# Fitting a minibinder to a phosphohexomutase surface

How can a small protein cover an oily patch while also satisfying the polar and charged groups around it? That is the problem posed by this site on an alpha-D-phosphohexomutase alpha/beta/alpha domain-containing protein from Bacteroidota. Nothing here was measured: structures and binding effects alike are computed predictions.

Target sequence: MNKIKFGTDGWRAIIGDDYTVENVARVTVAVAKFLHERYENPSVVIGHDCRFAGKLFADTAAKVFALNNIKVMLAHSFVTTPMVSLAVVQRNASLGVVITASHNPPSYNGYKLKGEFGGPLLPNDVEIVENLIPDKCDLDFKSVKIEDFIFKNILK

Starting binder, 71 residues: GFEEMEKFFRKQGKSEKHIKTALKVAKEIMKEDPEIGSEKMIELIEEKLKNEEDYEEMVDYLVVALYKFFN

Predicted complex (target, then binder):
């Protein structure tokens, strides 16, 4: 069993080692389950920065959320962490996902969670998400089309 | 207002130092450009806080707070 742990600044791992499409999908399934337990009509803002393969991993998250009946608002262009925080509030989203690893070396990427208030998802809720992460993601998400989820200007 | 913003930060458990700094920056921004747009607001907040110890956390909360209490 490959446990994924969130730190205070989200999940971080080395791209191609533990930071993989499969593991991003596993985390996203857990986040989707968490959202359905709390929201009748859950929605998510997703963005990524310029780190290697950010688009691949953000698109993966968007596809998995869509298959789990989460409304997806995917940023078209690179975003910073505070842009996602603000977009969550502006869009009345349930949650924000930022594909970034902040100050980690360039070989890392990450998965940050922003709560509906715009700030970091609180530690108790992060623990709930961690405990929901399945051993595998069995969803066939690669065929999902994302064009209808893309927002040209994620900030209003 | 600024009173509501201060209450928001206290509920989030921010230190007195962080609250004082955040309110100072908020007041400067609203004085300089009371009709500031989202992207410029984020840029200006990042510039004013770039030397703070807890830079990333402070930026996130101040961006959200300015939007909530002055838009």
């Amino acid at each position: 069993m490959n446990k994924i742990k969130f730190g205070t600044d989200g999940w971080r791992a080395i791209i191609g080692d533990d930071y993989t499409v499969e593991n991003v999908a596993r985390v996203t399934v857990a986040v989707a389950k968490f959202l359905h337990e709390r929201y009748e009509n859950p929605s998510v803002v997703i963005g990524h920065d310029c780190r290697f393969a950010g688009k691949l991993f953000a698109d993966t998250a968007a596809k998995v959320f869509a298959l789990n009946n989460i409304k997806v608002m995917l940023a078209h262009s690179f975003v910073t962490t505070p842009m996602v925080s603000l977009a969550v509030v502006q869009r009345n989203a349930s949650l924000g996902v930022v594909i970034t690893a902040s100050h980690n070396p360039p070989s890392y990427n990450g998965y940050k969670l922003k709560g509906e208030f715009g700030g970091p998802l609180l530690p108790n809720d992060v623990e709930i998400v961690e405990n929901l992460i399945p051993d595998k993601c069995d969803l066939d998400f690669k065929s999902v089309k994302i064009e209808d989820f893309i927002f040209k200007n994620i900030l209003k | 207002g600024f009173e509501e913003m201060e209450k928001f930060f206290r509920k989030q458990g921010k230190s007195e130092k962080h609250i004082k700094t955040a309110l100072k920056v908020a007041k400067e921004i609203m004085k300089e450009d009371p009709e500031i747009g989202s992207e410029k607001m984020i840029e200006l907040i990042e510039e004013k806080l770039k030397n703070e110890e807890d830079y990333e956390e402070m930026v996130d909360y101040l961006v959200v707070a300015l939007y909530k209490f002055f838009n």

Initially, the binder's third helix sets I42 against target P82, M83 and L86, while S38 hydrogen-bonds to target Q90 and the K156 backbone. Its fourth helix contributes V59, Y61, V63, V64 and Y67, plus a salt bridge from D60 to target K114. Each step edits the best design so far, called the parent.

## Step 1: I42→K

What happens when lysine replaces this isoleucine?

Prediction: Binding is much weaker. I42 rests on nonpolar target P82, M83 and L86, whereas the variant cannot be placed reliably. Burying a charge there is probably costly, though shape may matter too.

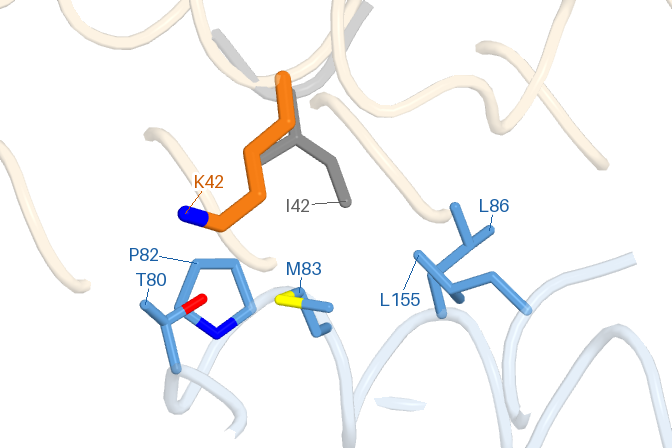
I42→K laid onto the parent's pose, with the old side chain gray, the new one orange, and target residues including P82, M83 and L86 blue. Only one of the repeated predictions is pictured each time, with dashes for its possible hydrogen bonds; the text counts only contacts that most of the models share.

## Step 2: I42→L and V63→M

What if both replacements stay hydrophobic?

Prediction: The pair is predicted to bind far worse. Both original residues touch target L86, but the variant has no dependable binding arrangement, and neither edit can be singled out.

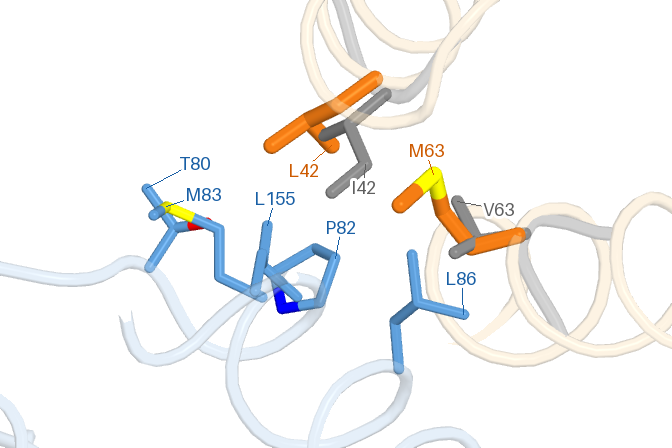
I42→L and V63→M beside target P82, M83 and L86.

## Step 3: I42→A and V64→L

How does shrinking one side chain while enlarging another fare?

Prediction: A large predicted loss follows, with placement again uncertain. Alanine may leave a gap over target M83, or leucine may crowd target S85, V89 and G118, where V64 sits.

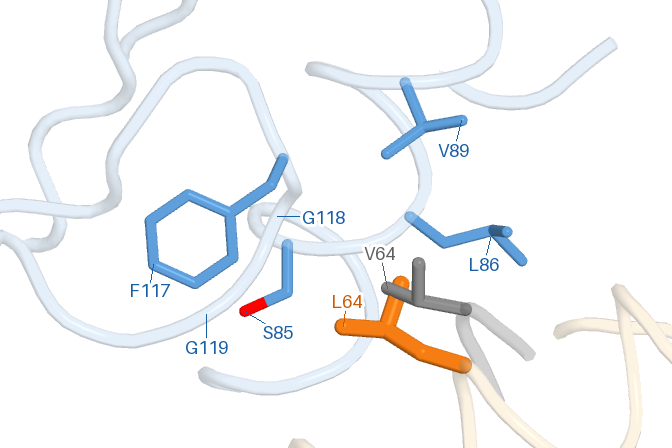
V64→L near target S85, V89 and G118.

## Step 4: I42→Y

Does an aromatic ring suit position 42?

Prediction: Modelled binding is much weaker. No trustworthy complex emerges, so we can only infer that tyrosine fits poorly in the space isoleucine fills.

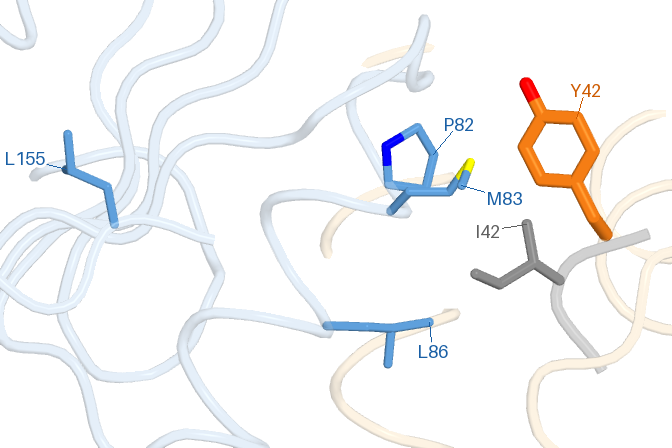
I42→Y facing target P82, M83 and L86.

## Step 5: E39→D

What does shortening this third-helix acid do?

Prediction: The variant is predicted to bind worse. Either residue only grazes target L155, so contacts offer no explanation. Aspartate's lower tendency to form helices may contribute.

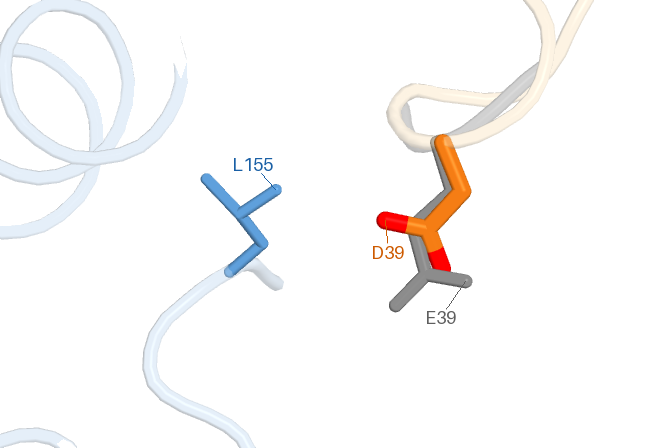
E39→D beside target L155.

## Step 6: I42→L

Can leucine, on its own, stand in for its isomer?

Prediction: No, predicted binding is far weaker, with no reliable placement. Hydrophobicity alone seems insufficient: target P82, M83 and L86 apparently favor isoleucine's shape, branched next to the backbone. The starting design remains the parent.

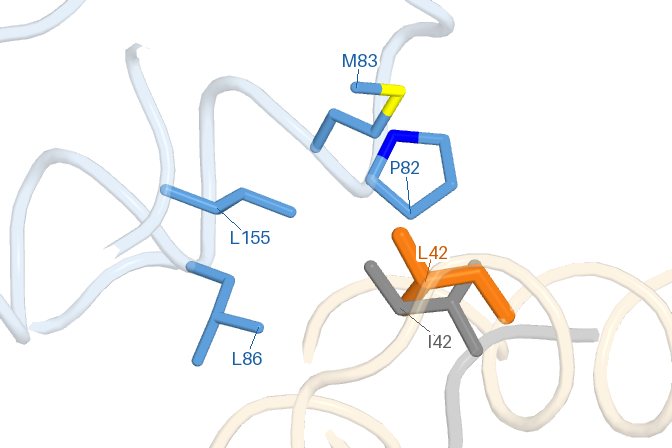
I42→L against target P82, M83 and L86.

## Step 7: V64→G

What follows from removing this fourth-helix side chain?

Prediction: A large predicted gain makes this the new parent. Valine lies against target S85, V89 and G118, while glycine merely brushes target V89 and F117. Elsewhere, however, binder F8 now meets target F117, M41 meets target L86, and E57 meets target P120. Removing bulk plausibly lets the binder settle closer.

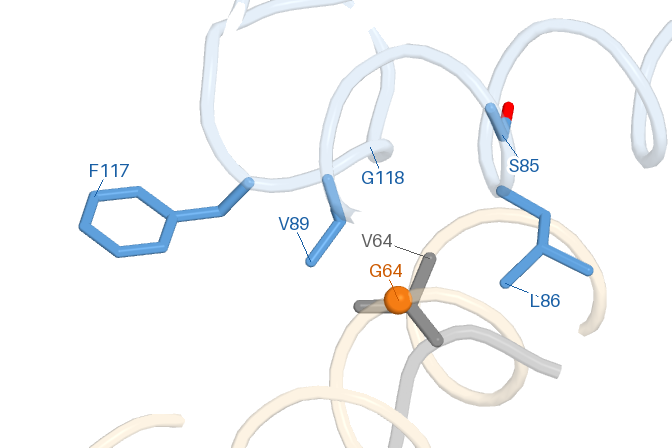
V64→G near target S85, V89, F117 and G118.

## Step 8: F9→L and V63→A

How do smaller side chains in the first and fourth helices fare?

Prediction: Together they are predicted to bind worse. Position 9 has no lasting target contact either way. Alanine gives up most of valine's contact with target L86, although S38 gains contact with target L155. Either edit could be responsible.

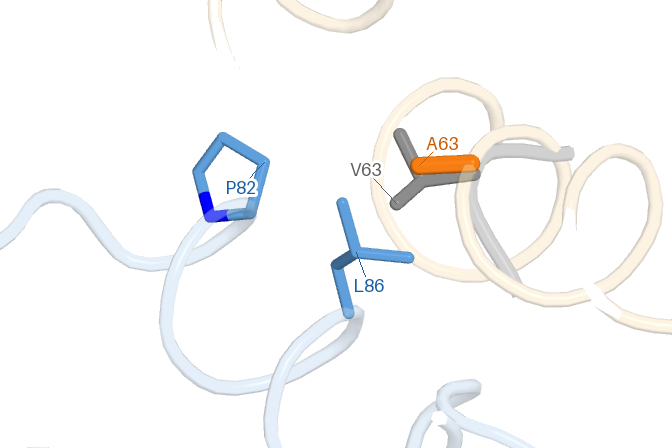
V63→A beside target P82 and L86.

## Step 9: H18→W and V63→A

What if that alanine comes with a second-helix tryptophan?

Prediction: This pair is predicted to bind better, and both edits are kept. A63 again only skims target L86, and neither residue at 18 steadily touches the target. Y67 loses contact with target V89, and E56 approaches the like-charged target D9, so contacts do not explain the gain. Comparison with step 8 shows that the accompanying edit matters, but leaves alanine's own effect unknown.

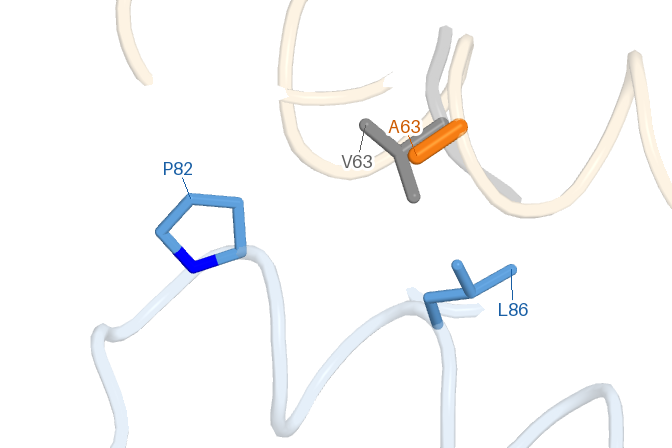
V63→A with target P82 and L86.

## Step 10: G64→A

What does adding a methyl group at position 64 do?

Prediction: Computed binding is weaker, so glycine stays. Glycine lightly touches target L86 and V89, whereas alanine rests on target G118. Y67 regains target V89, but D60 loses its hydrogen bond to target S85. Even a methyl may disturb how the helix sits.

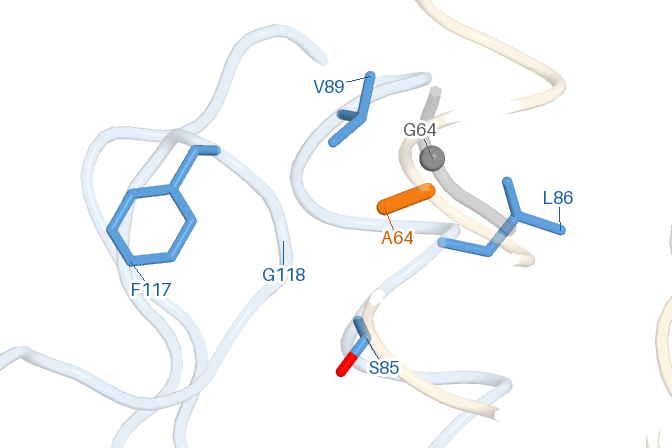
G64→A near target S85, V89 and G118.

## Step 11: Y55→F

Does removing this fourth-helix hydroxyl matter?

Prediction: Yes, predicted binding is stronger, and F55 joins the parent. Neither ring makes sustained target contact, but A63 now nestles against target L86. The effect is probably indirect, perhaps through the binder's internal packing.

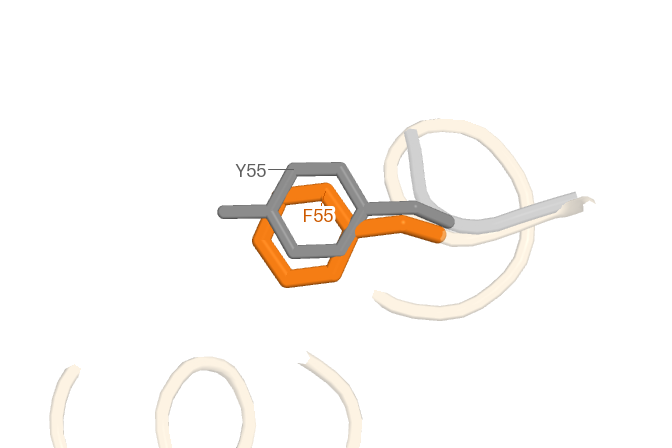
Y55→F, with no target residue near enough to draw.

## Step 12: Y67→N

How does a small amide compare with this fourth-helix ring?

Prediction: It brings a large predicted loss. Asparagine keeps tyrosine's contacts with target L86 and Q90, reaches target V89 and hydrogen-bonds to Q90, yet A63 loses its hold on target L86. A new hydrogen bond apparently cannot replace tyrosine's broad surface.

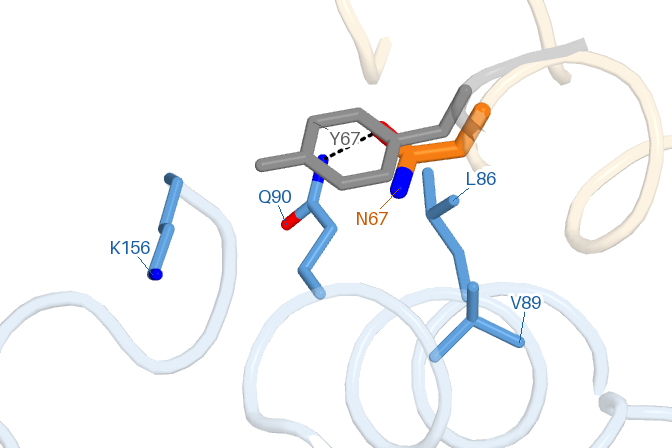
Y67→N beside target L86, V89 and Q90.

## Step 13: E39→D and Y67→H

What about histidine at 67, together with the shorter acid?

Prediction: This design is predicted to bind much worse. Position 39 stays peripheral, losing a faint touch on target M83. H67 retains target L86 and Q90 and adds V89, while Y61 gains target F117, but A63 again loses its contact with target L86. That echoes step 12, although E39→D may share the blame.

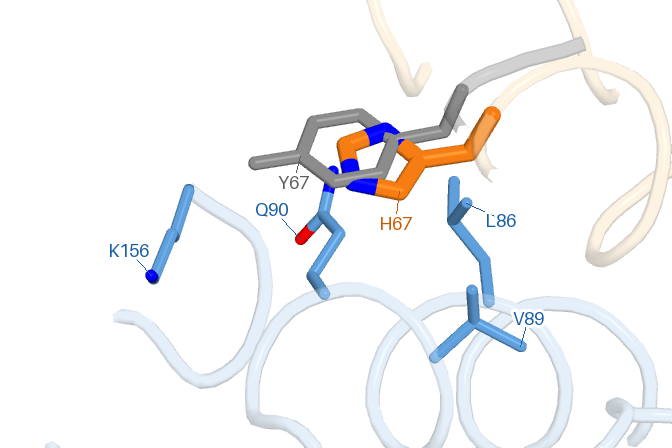
Y67→H beside target L86, V89 and Q90.

## Step 14: E46→T

What happens when threonine replaces this third-helix glutamate?

Prediction: Modelled binding is essentially unchanged, and the parent stays. Glutamate's glancing contact with target P82 disappears, as does Y61's contact with target P120. Neither seems decisive here.

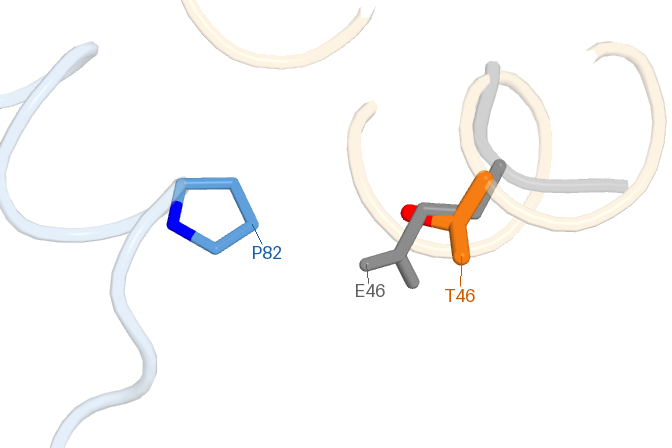
E46→T near target P82.

## Step 15: D60→Y

Is a charge worth trading for a ring here?

Prediction: No, the predicted loss is large. Aspartate hydrogen-bonds to target S85 and pairs with the positive target K114. Tyrosine touches both, plus target T81 and P82, but forms neither polar interaction, and binder E57 and Y61 lose contact with target P120. This spot appears to need a compact acid.

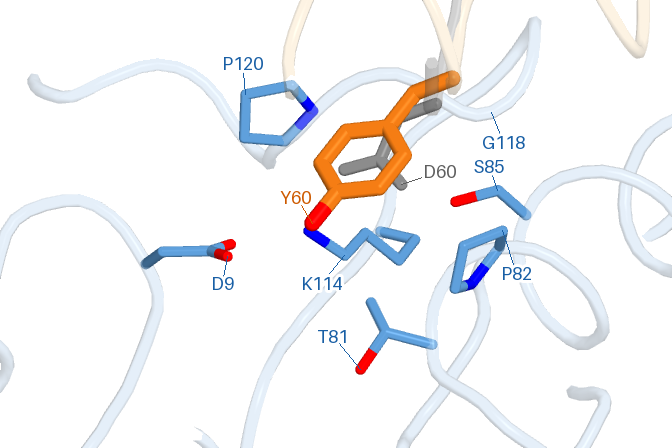
D60→Y among target T81, P82, S85 and K114.

## Step 16: V59→P

How does proline fare within the fourth helix?

Prediction: Expected binding is far weaker. Both residues touch target P82, and E46 gains contacts with target T80 and P82. However, S38 loses its contact with target L155 and its hydrogen bonds to target Q90 and K156. Proline cannot donate a backbone hydrogen bond, so it may distort the helix and tilt the binder.

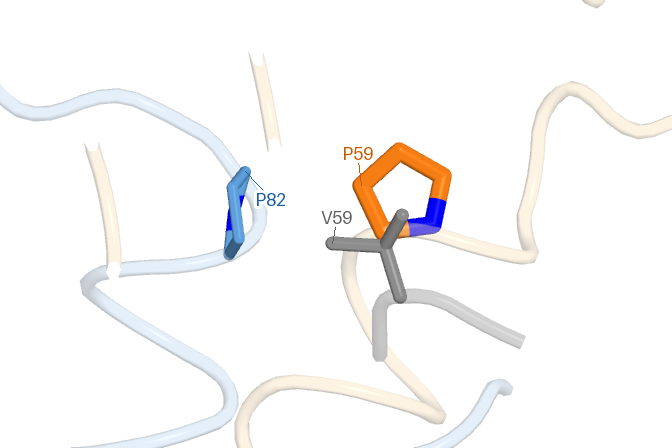
V59→P against target P82.

## Step 17: E56→G

What comes of removing a fourth-helix acid that lies near a target acid?

Prediction: The result is a predicted loss. E56 sits close to target D9 but also hydrogen-bonds to target H103, while glycine makes no persistent contact. That bond, or glutamate's better support of a helix, may outweigh the repulsion.

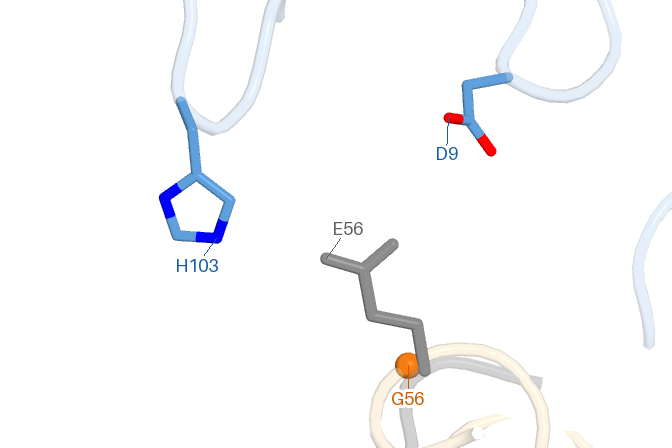
E56→G near target D9 and H103.

## The design with H18→W, Y55→F, V63→A and V64→G

The best design overall comes from step 11. It has a confidently modelled interface and is predicted to bind far better than the start.

Final sequence: GFEEMEKFFRKQGKSEKWIKTALKVAKEIMKEDPEIGSEKMIELIEEKLKNEEDFEEMVDYLAGALYKFFN

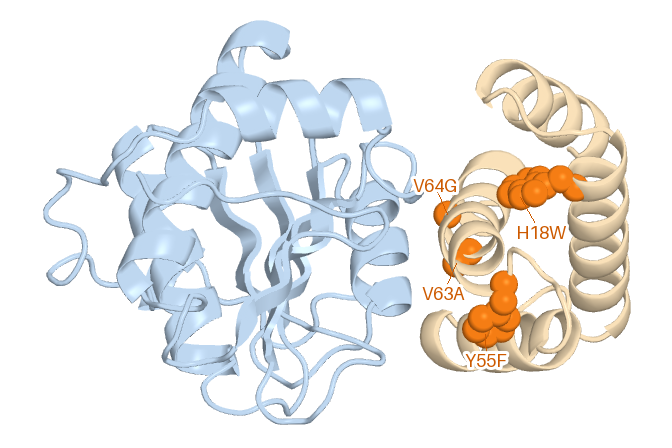
The final complex, with the target pale blue, the binder pale orange, and side chains that differ from the start as orange spheres.

## What this target wants

The predictions favor a closely fitted nonpolar center: binder I42 on target P82, M83 and L86, supported by binder M41, V59 and A63, with a tyrosine at 67 covering target L86 and Q90. They favor glycine at 64, which seems to leave room for binder F8 and E57 to join Y61 on the target loop spanning F117 to P120.

Around this center, they favor matched polar partners: D60 for target S85 and K114, S38 for target Q90 and the K156 backbone, and E56 for target H103. Binder F55 appears to help indirectly, while W18 and A63 are supported only as a pair.

The predictions argue against replacing I42, even with leucine, adding bulk at 64, shrinking Y67, shortening E39, removing the acids at 56 or 60, and putting proline at 59.